# Side-chain swaps in a minibinder against a DUF4232 protein

The target is a DUF4232 domain-containing protein.

Target sequence: MRSHTKYAIAVAAAALTGVACTGAAQASPTAHRTASAVTRAAAPSACRPADHLARITQDRASSGHSHYRVTLTAPRGYEPCTLAGSPTDVRFSRHGGQVAVAAGHYGDQRTPVTFGPGHPVHFDIQVPGQGRGAAADEVAFTLRAPDGEIPGTSVGEGTLTVTPGTLVGPVRSGA

Starting binder: QFFFLEREPLPPEIQRELYDLLYGDGRPSAEEIRDAFYRSFEERGREITADDIRAFNKIIEAYLESQ

Here is the predicted structure of the unmutated complex.
């Protein structure tokens, strides 16, 4: 725990790896897997966790469930990407502490959805509406593409209450 | 502030680099800020955790709102 530092320092980011200049043929990404990973990594896309924002809002209850929506928006400047299916490894927390409610998934896990600037997406969280739940202010999750998991953990913020049996739906187009 | 949970901040050196970028002379774009975030972790060989993403999201949202 740190209550810390109003310290601003001008740190020259000159400590970049010199490896960027190793491959003689840097114009060609083909012959050297290492060179393509170091000198010209794939362009950033909206699907990387720090390249989007995720917000939790509450929808109207239905059929004995509370409904929440996690809306993902991509700021300008990022390449679009394709998502499919429900997020996995879903964890809820409150004030930094993990909430002991697991989430399953439901719905179509295969239909591709384009996500990018100007093309927000969302997924729903369906929470059984009976009894007392656990309060949470955050969801952490792993997004999926048609070909597998997107590396890293995305984080959405907003108030929700979760109960056993909570399910997350597939990513769909629209806020 | 009696009962606040202080989530882990970014590593101090990374946070300083980001704040210097955000509040220096340059008026960086969101893309430049996010690229700096990823590069700072990569050059230090550190993995990005959910706590890092959480901290970064608060920093960049505050910056973008201030413009």
């Amino acid at each position: 725990m740190r209550s810390h530092t109003k310290y601003a320092i001008a740190v020259a980011a000159a400590a970049l790896t010199g490896v960027a200049c190793t491959g003689a043929a840097q114009a060609s990404p083909t012959a050297h897997r290492t060179a393509s990973a170091v000198t010209r990594a794939a362009a950033p896309s909206a699907c990387r966790p720090a390249d989007h924002l995720a917000r939790i809002t509450q929808d109207r209850a239905s059929s004995g469930h509370s409904h929440y929506r996690v809306t993902l928006t991509a700021p300008r400047g990022y390449e679009p990407c394709t998502l499919a299916g429900s997020p996995t490894d879903v964890r809820f927390s409150r004030h930094g502490g993990q909430v002991a409610v697991a989430a399953g998934h439901y719905g179509d896990q295969r239909t591709p959805v384009t996500f990018g600037p100007g093309h927000p997406v969302h997924f729903d969280i369906q929470v059984p509406g009976q009894g007392r739940g656990a309060a949470a202010d955050e969801v952490a999750f792993t997004l999926r593409a048609p070909d597998g998991e997107i590396p890293g953990t995305s984080v959405g913020e907003g108030t929700l209450t979760v109960t056993p049996g909570t399910l997350v739906g597939p990513v769909r187009s629209g806020a | 502030q009696f009962f606040f949970l202080e989530r882990e901040p970014l590593p101090p050196e990374i946070q300083r680099e980001l704040y210097d970028l955000l509040y220096g002379d340059g008026r960086p774009s969101a893309e430049e800020i996010r690229d700096a975030f990823y590069r700072s972790f990569e050059e230090r060989g550190r993995e990005i955790t959910a706590d890092d993403i959480r901290a970064f999201n608060k920093i960049i949202e505050a910056y973008l709102e201030s413009q």

All structures and binding effects described here are computed, not measured.

## Helices 2 and 3 and the N-terminal loop

Trial 1: What happens with Y38E in the binder's helix 2 and R54K in helix 3?

Result: Computed binding goes down. In the starting design, binder Tyr38 rests against target Arg48 and Ala50 and hydrogen-bonds to that alanine's backbone, while binder Arg54 forms a salt bridge with target Glu138. Glutamate gives up the aromatic ring, and lysine keeps the charge but lacks arginine's broad, flat tip. The variant cannot be placed reliably on the target, and either swap could be responsible.

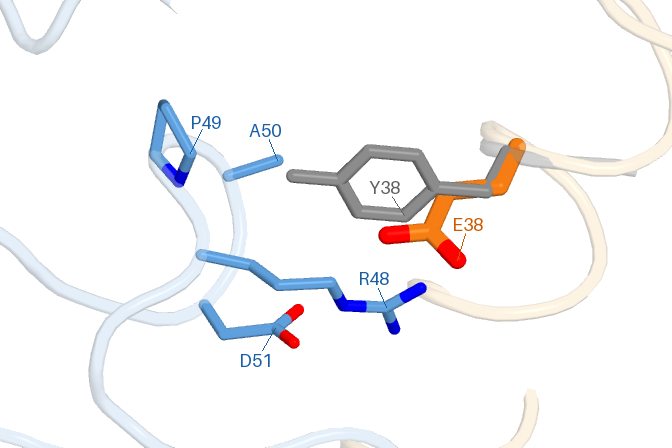
Y38E is overlaid on the earlier pose near target Arg48 and Ala50, with the old side chain gray, the new one orange and target residues blue. Dashes in these pictures mark polar contacts in a single prediction; the discussion ignores those that don't recur across predictions.

Trial 2: How does the binder fare with E17Y in helix 1 and I53L in helix 3?

Result: It underperforms the starting design in silico by a wide margin. Binder Glu17 has no lasting contact with the target, whereas binder Ile53 nestles against target Pro49, Ala50 and Val155. Leucine is similarly hydrophobic but branches farther from the backbone, so it may fit this patch poorly. The variant's position is uncertain, however, and the new tyrosine could also contribute.

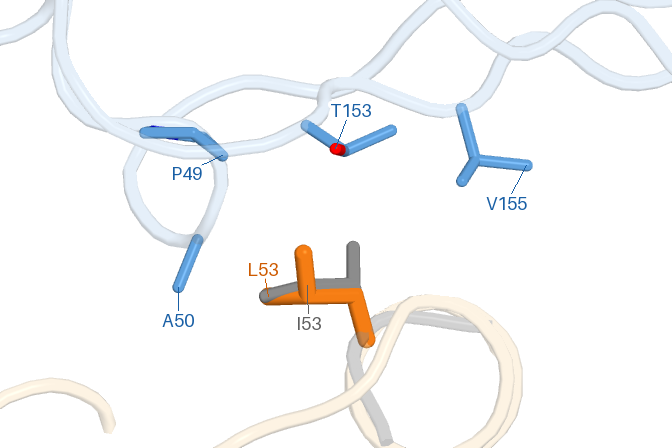
I53L is shown with target Pro49, Ala50, Thr153 and Val155.

Trial 3: What do F4W and L5N do in the binder's N-terminal loop?

Result: Computed binding is about the same, and the starting design stays. The binder shifts, and the contact its Leu5 makes with target His95 disappears with asparagine. Its new Trp4 grazes that histidine, where Phe4 has no regular partner. The leucine contact therefore seems dispensable, unless the tryptophan makes up for it.

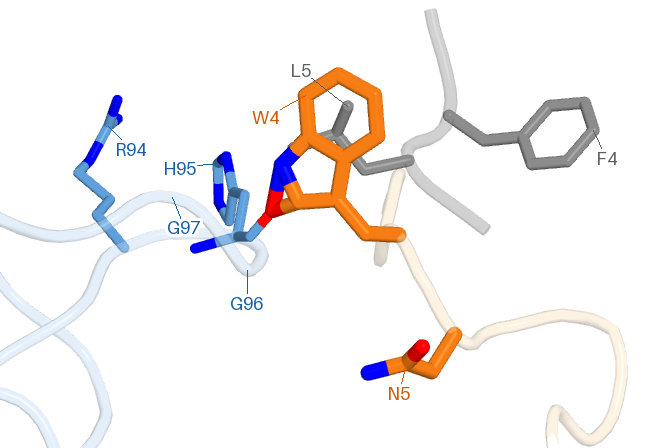
F4W and L5N appear near target Arg94 and His95, with the old binder overlaid on the new pose.

Trial 4: What follows from pairing E6Q in the loop with R54Y in helix 3?

Result: The calculation strongly disfavors the pair. Binder Glu6 has no consistent target contact, but binder Arg54 lies against target Glu138 and pairs with its charge. Neutral tyrosine cannot form that salt bridge, which is a plausible cause, although the swaps are not separated and no dependable binding arrangement emerges.

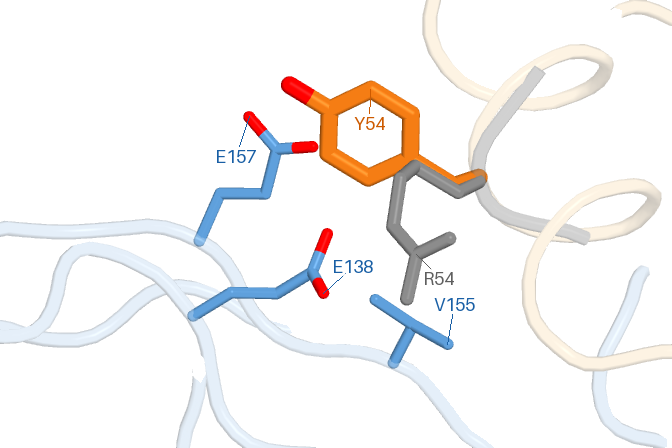
R54Y is overlaid on the earlier pose beside target Glu138, Val155 and Glu157.

Trial 5: How do Y38I in helix 2 and E61Y in helix 3 affect the design?

Result: This variant is expected to be a much weaker binder. Isoleucine has no hydroxyl to take over the hydrogen bond from binder Tyr38 to the backbone of target Ala50. Replacing binder Glu61 also removes the charge that pairs with target Arg55. Either loss may matter, and the modelled complex is too uncertain to show new contacts.

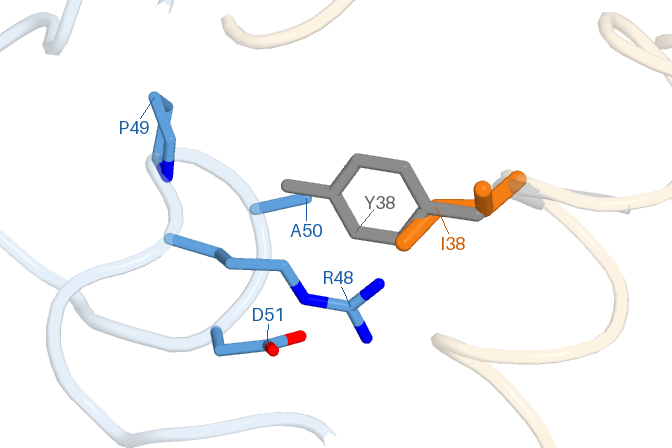
Y38I is overlaid on the earlier pose next to target Arg48, Pro49, Ala50 and Asp51.

Trial 6: What is the effect of L5I and R7E, both in the loop?

Result: Computed binding drops sharply. Binder Leu5 touches target His95, and binder Arg7 forms salt bridges with target Asp137 and Glu138. Glutamate would bring a negative charge to that acidic pair. The variant has no reliable placement, but repulsion is the likelier explanation, since trial 3 replaces the leucine with little net effect.

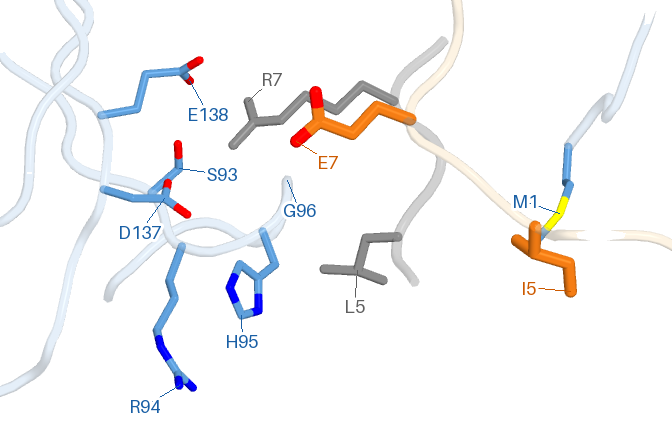
R7E and L5I are overlaid on the earlier pose near target His95, Asp137 and Glu138.

Trial 7: What if R54K comes with Y38Q?

Result: The pair is heavily disfavored by the calculation, leaving the starting design as the best design so far. Glutamine can hydrogen-bond but has no ring to lay against target Arg48 and Ala50, and lysine may engage target Glu138 differently from arginine. The loss exceeds that in trial 1, which differs only in having glutamate at binder position 38. Attraction to target Arg48 might soften the loss there, but neither variant is placed well enough to tell.

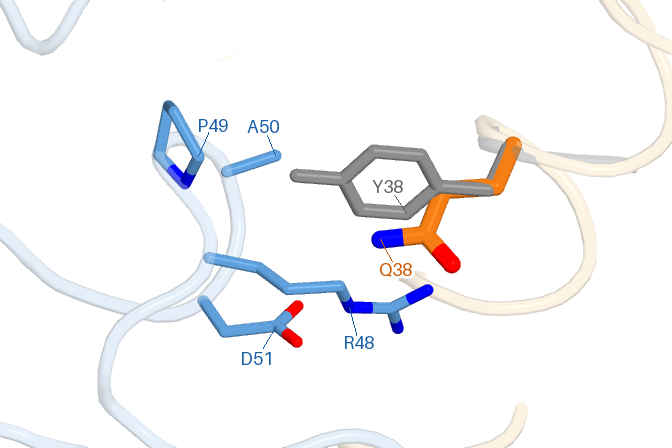
Y38Q is overlaid on the earlier pose by target Arg48, Ala50 and Asp51.

## Helix 2 and the target surface around Ala50

Trial 8: What comes of E31Q and R34S, about a turn apart on helix 2?

Result: Computed binding goes up greatly, and both swaps are carried forward in the best design so far. Beforehand, binder Glu31 leans on target Gly77 and Tyr78, while binder Arg34 lies against target Asp51 and Tyr78 and hydrogen-bonds to the backbone of target Ala50. Afterward, binder Gln31 contacts target Tyr78 and makes a backbone hydrogen bond with it. Binder Ser34 sits against target Ala50 and hydrogen-bonds to target Asp51 and Tyr78.

The binder also shifts, bringing its Asn57 against target Leu53. The small serine may let helix 2 settle closer while still satisfying polar groups, but neither swap can be credited alone.

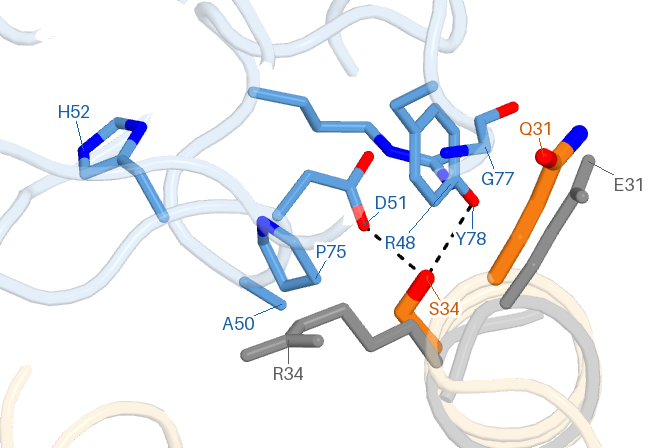
R34S and E31Q are shown with target Ala50, Asp51, Gly77 and Tyr78.

Trial 9: How does this design respond to Y38N alone?

Result: It is expected to be a far weaker binder than the best design so far. Binder Asn38 still touches target Arg48 and finds a hydrogen bond to target Asp51, but loses tyrosine's packing and hydrogen bond with target Ala50. As the binder moves, its Ser34 also leaves that alanine and presses against target Tyr78. A new polar contact apparently cannot replace the ring's reach and surface.

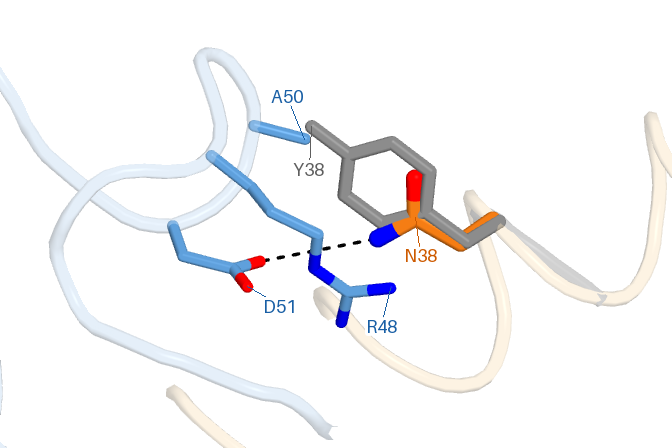
Y38N appears with target Arg48, Ala50 and Asp51, the old binder overlaid on the new pose.

Trial 10: What does Y38E do as a single swap?

Result: Computed binding falls steeply. Binder Glu38 forms a salt bridge with target Arg48 and still touches target Ala50, but the hydrogen bond to that alanine's backbone is gone and the binder shifts. Charged glutamate cannot donate a hydrogen bond as tyrosine can. Complementary charge seems to be worth less here than the ring and its hydroxyl.

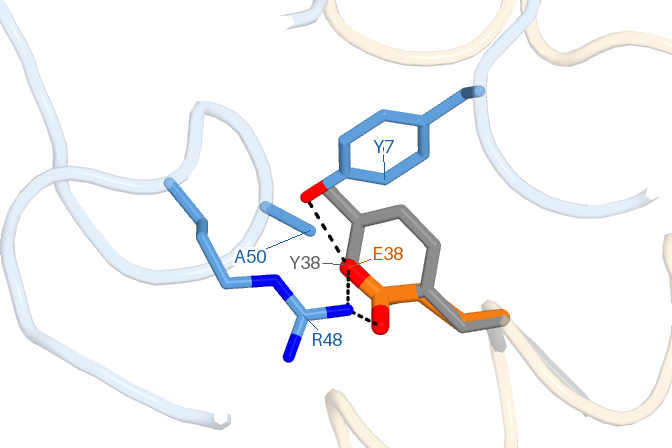
Y38E appears with target Tyr7, Arg48 and Ala50, the old binder overlaid on the new pose.

## Helix 3 and its neighboring helices

Trial 11: What happens when E61D shortens an acidic side chain on helix 3?

Result: The variant underperforms in silico. In the best design so far, binder Glu61 lies against target Leu53, which aspartate only brushes. The charge is unchanged, so the loss probably reflects the reach and nonpolar surface of the missing methylene group.

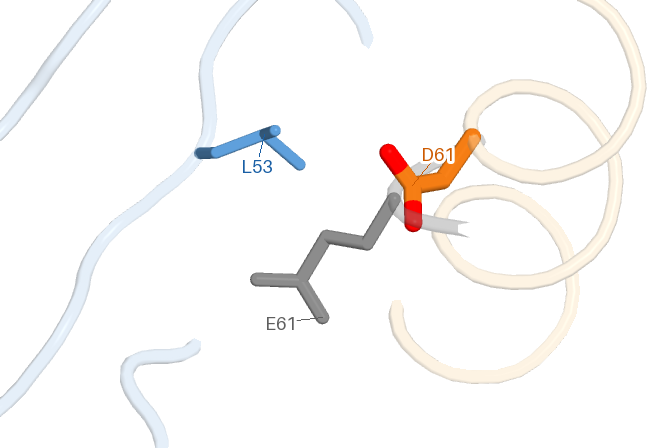
E61D is shown beside target Leu53.

Trial 12: How does F56K on helix 3 turn out?

Result: It is strongly disfavored by the calculation. Like Phe56, binder Lys56 contacts target Ala50, and it adds a hydrogen bond to that residue's backbone. But the binder moves: its Ala30 meets target Gly77, while its Arg7 loses the salt bridge to target Glu138, its Gln31 the packing against target Tyr78, and its Ser34 the contact with target Ala50. The nonpolar ring may help seat the binder in a way that a flexible, charged chain does not.

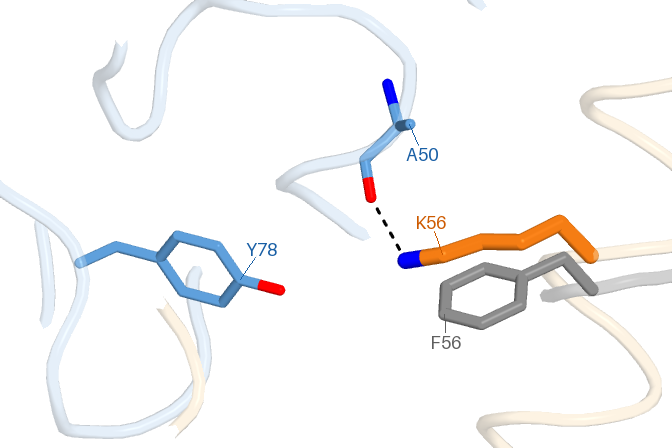
F56K is shown with target Ala50 and Tyr78.

Trial 13: What does Y23V in helix 1 change?

Result: Computed binding goes up, and Y23V joins E31Q and R34S in the best design so far. Neither the bulky tyrosine nor the smaller valine at binder position 23 makes a persistent target contact, so the contacts do not explain the gain.

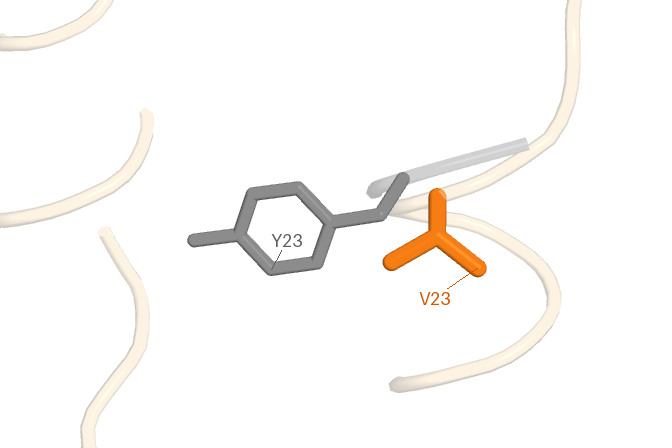
Y23V is shown with no target residue near enough to draw.

Trial 14: Where do K58H and E61W on helix 3 leave the design?

Result: Computed binding is essentially unchanged, and the swaps are not kept. The salt bridge from binder Lys58 to target Glu157 gives way to a hydrogen bond and packing from histidine. Binder Glu61, which in the current design both touches target Leu53 and pairs with target Arg55, becomes a tryptophan that keeps only the leucine contact. Elsewhere, binder Arg7 gains a hydrogen bond to the backbone of target His95, and binder Ala50 parts from target Thr153. These gains and losses may roughly cancel.

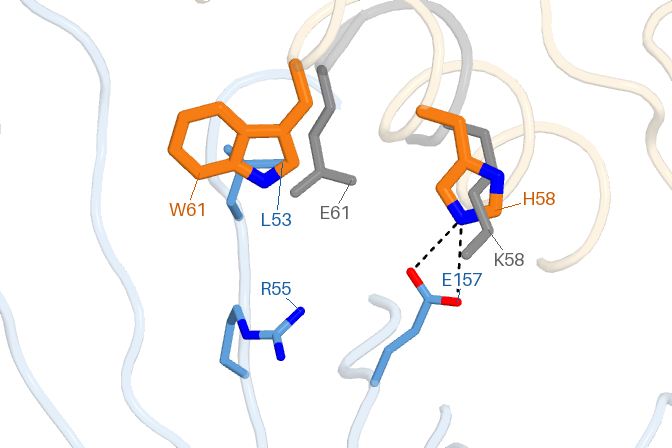
E61W and K58H are shown with target Leu53, Arg55 and Glu157.

Trial 15: What is the outcome of F56Q with L64F, also on helix 3?

Result: The variant is expected to be a weaker binder. Binder Gln56 only skims target Ala50, where phenylalanine sits against it, and binder Phe64 does not maintain leucine's contact with target Pro75. Binder Gln31 also loses its backbone hydrogen bond with target Tyr78, and binder Ala50 its contact with target Thr153. Poorer nonpolar fit at either swapped position could be the cause.

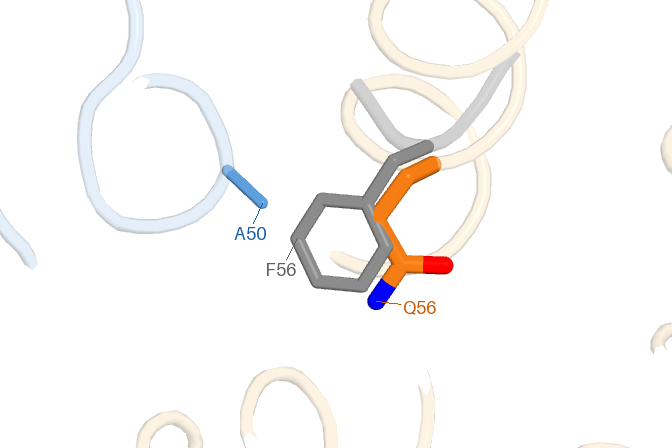
F56Q is shown beside target Ala50.

Trial 16: How do S34W and Y38Q on helix 2 fare together?

Result: They greatly underperform the best design so far in silico. Tryptophan may be too large for the spot where binder Ser34 meets target Ala50, Asp51 and Tyr78. Glutamine removes the ring of binder Tyr38, which here lies against target Ala41, Arg48 and Ala50. No trustworthy arrangement is predicted, so the share of each swap is unknown.

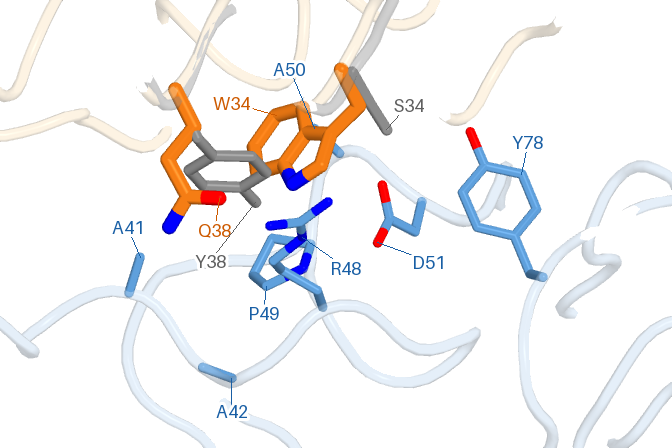
Y38Q and S34W are overlaid on the earlier pose near target Ala41, Arg48, Ala50, Asp51 and Tyr78.

## The whole interface

The best design overall carries Y23V, E31Q and R34S. It is expected to be a much stronger binder than the starting design, and its interface is predicted with confidence.

Final binder: QFFFLEREPLPPEIQRELYDLLVGDGRPSAQEISDAFYRSFEERGREITADDIRAFNKIIEAYLESQ

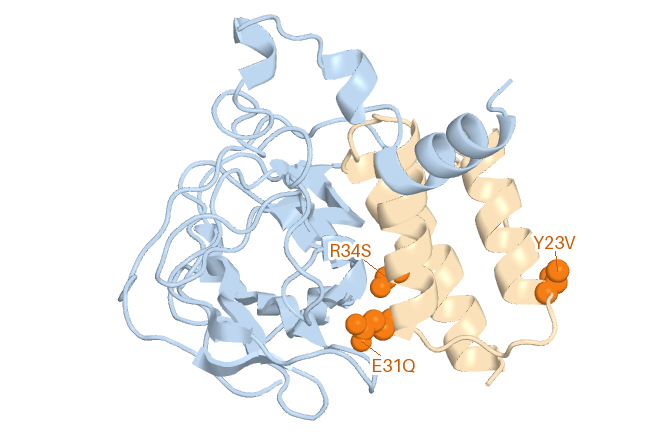
The final complex shows the target in pale blue and the binder in pale orange, with the Y23V, E31Q and R34S side chains as orange spheres.

What does this target want from a binder?

The predictions favor a close fit around target Ala50, supplied by binder Phe37, Tyr38, Ile53 and Phe56. The evidence is clearest for tyrosine at 38 and phenylalanine at 56, where single swaps sharply lower computed binding despite new polar contacts. Beside them, the calculation favors the binder's small, polar Ser34 together with neutral Gln31, facing target Asp51 and Tyr78.

Around this center, the favored design matches charges: binder Asp35 with target Arg48, binder Arg54 with target Glu138, binder Lys58 with target Glu157, and binder Glu61 with target Arg55. Binder positions 58 and 61 tolerate histidine and tryptophan together, and 61 seems to need enough length to reach target Leu53. Away from the interface, valine is favored over tyrosine at binder position 23.

The predictions argue against removing the binder's rings at 38 and 56 or shortening its Glu61. More tentatively, since these swaps come in pairs, they also disfavor bulky tryptophan at 34, leucine at 53, phenylalanine at 64, replacing Arg54, and reversing the charge of Arg7.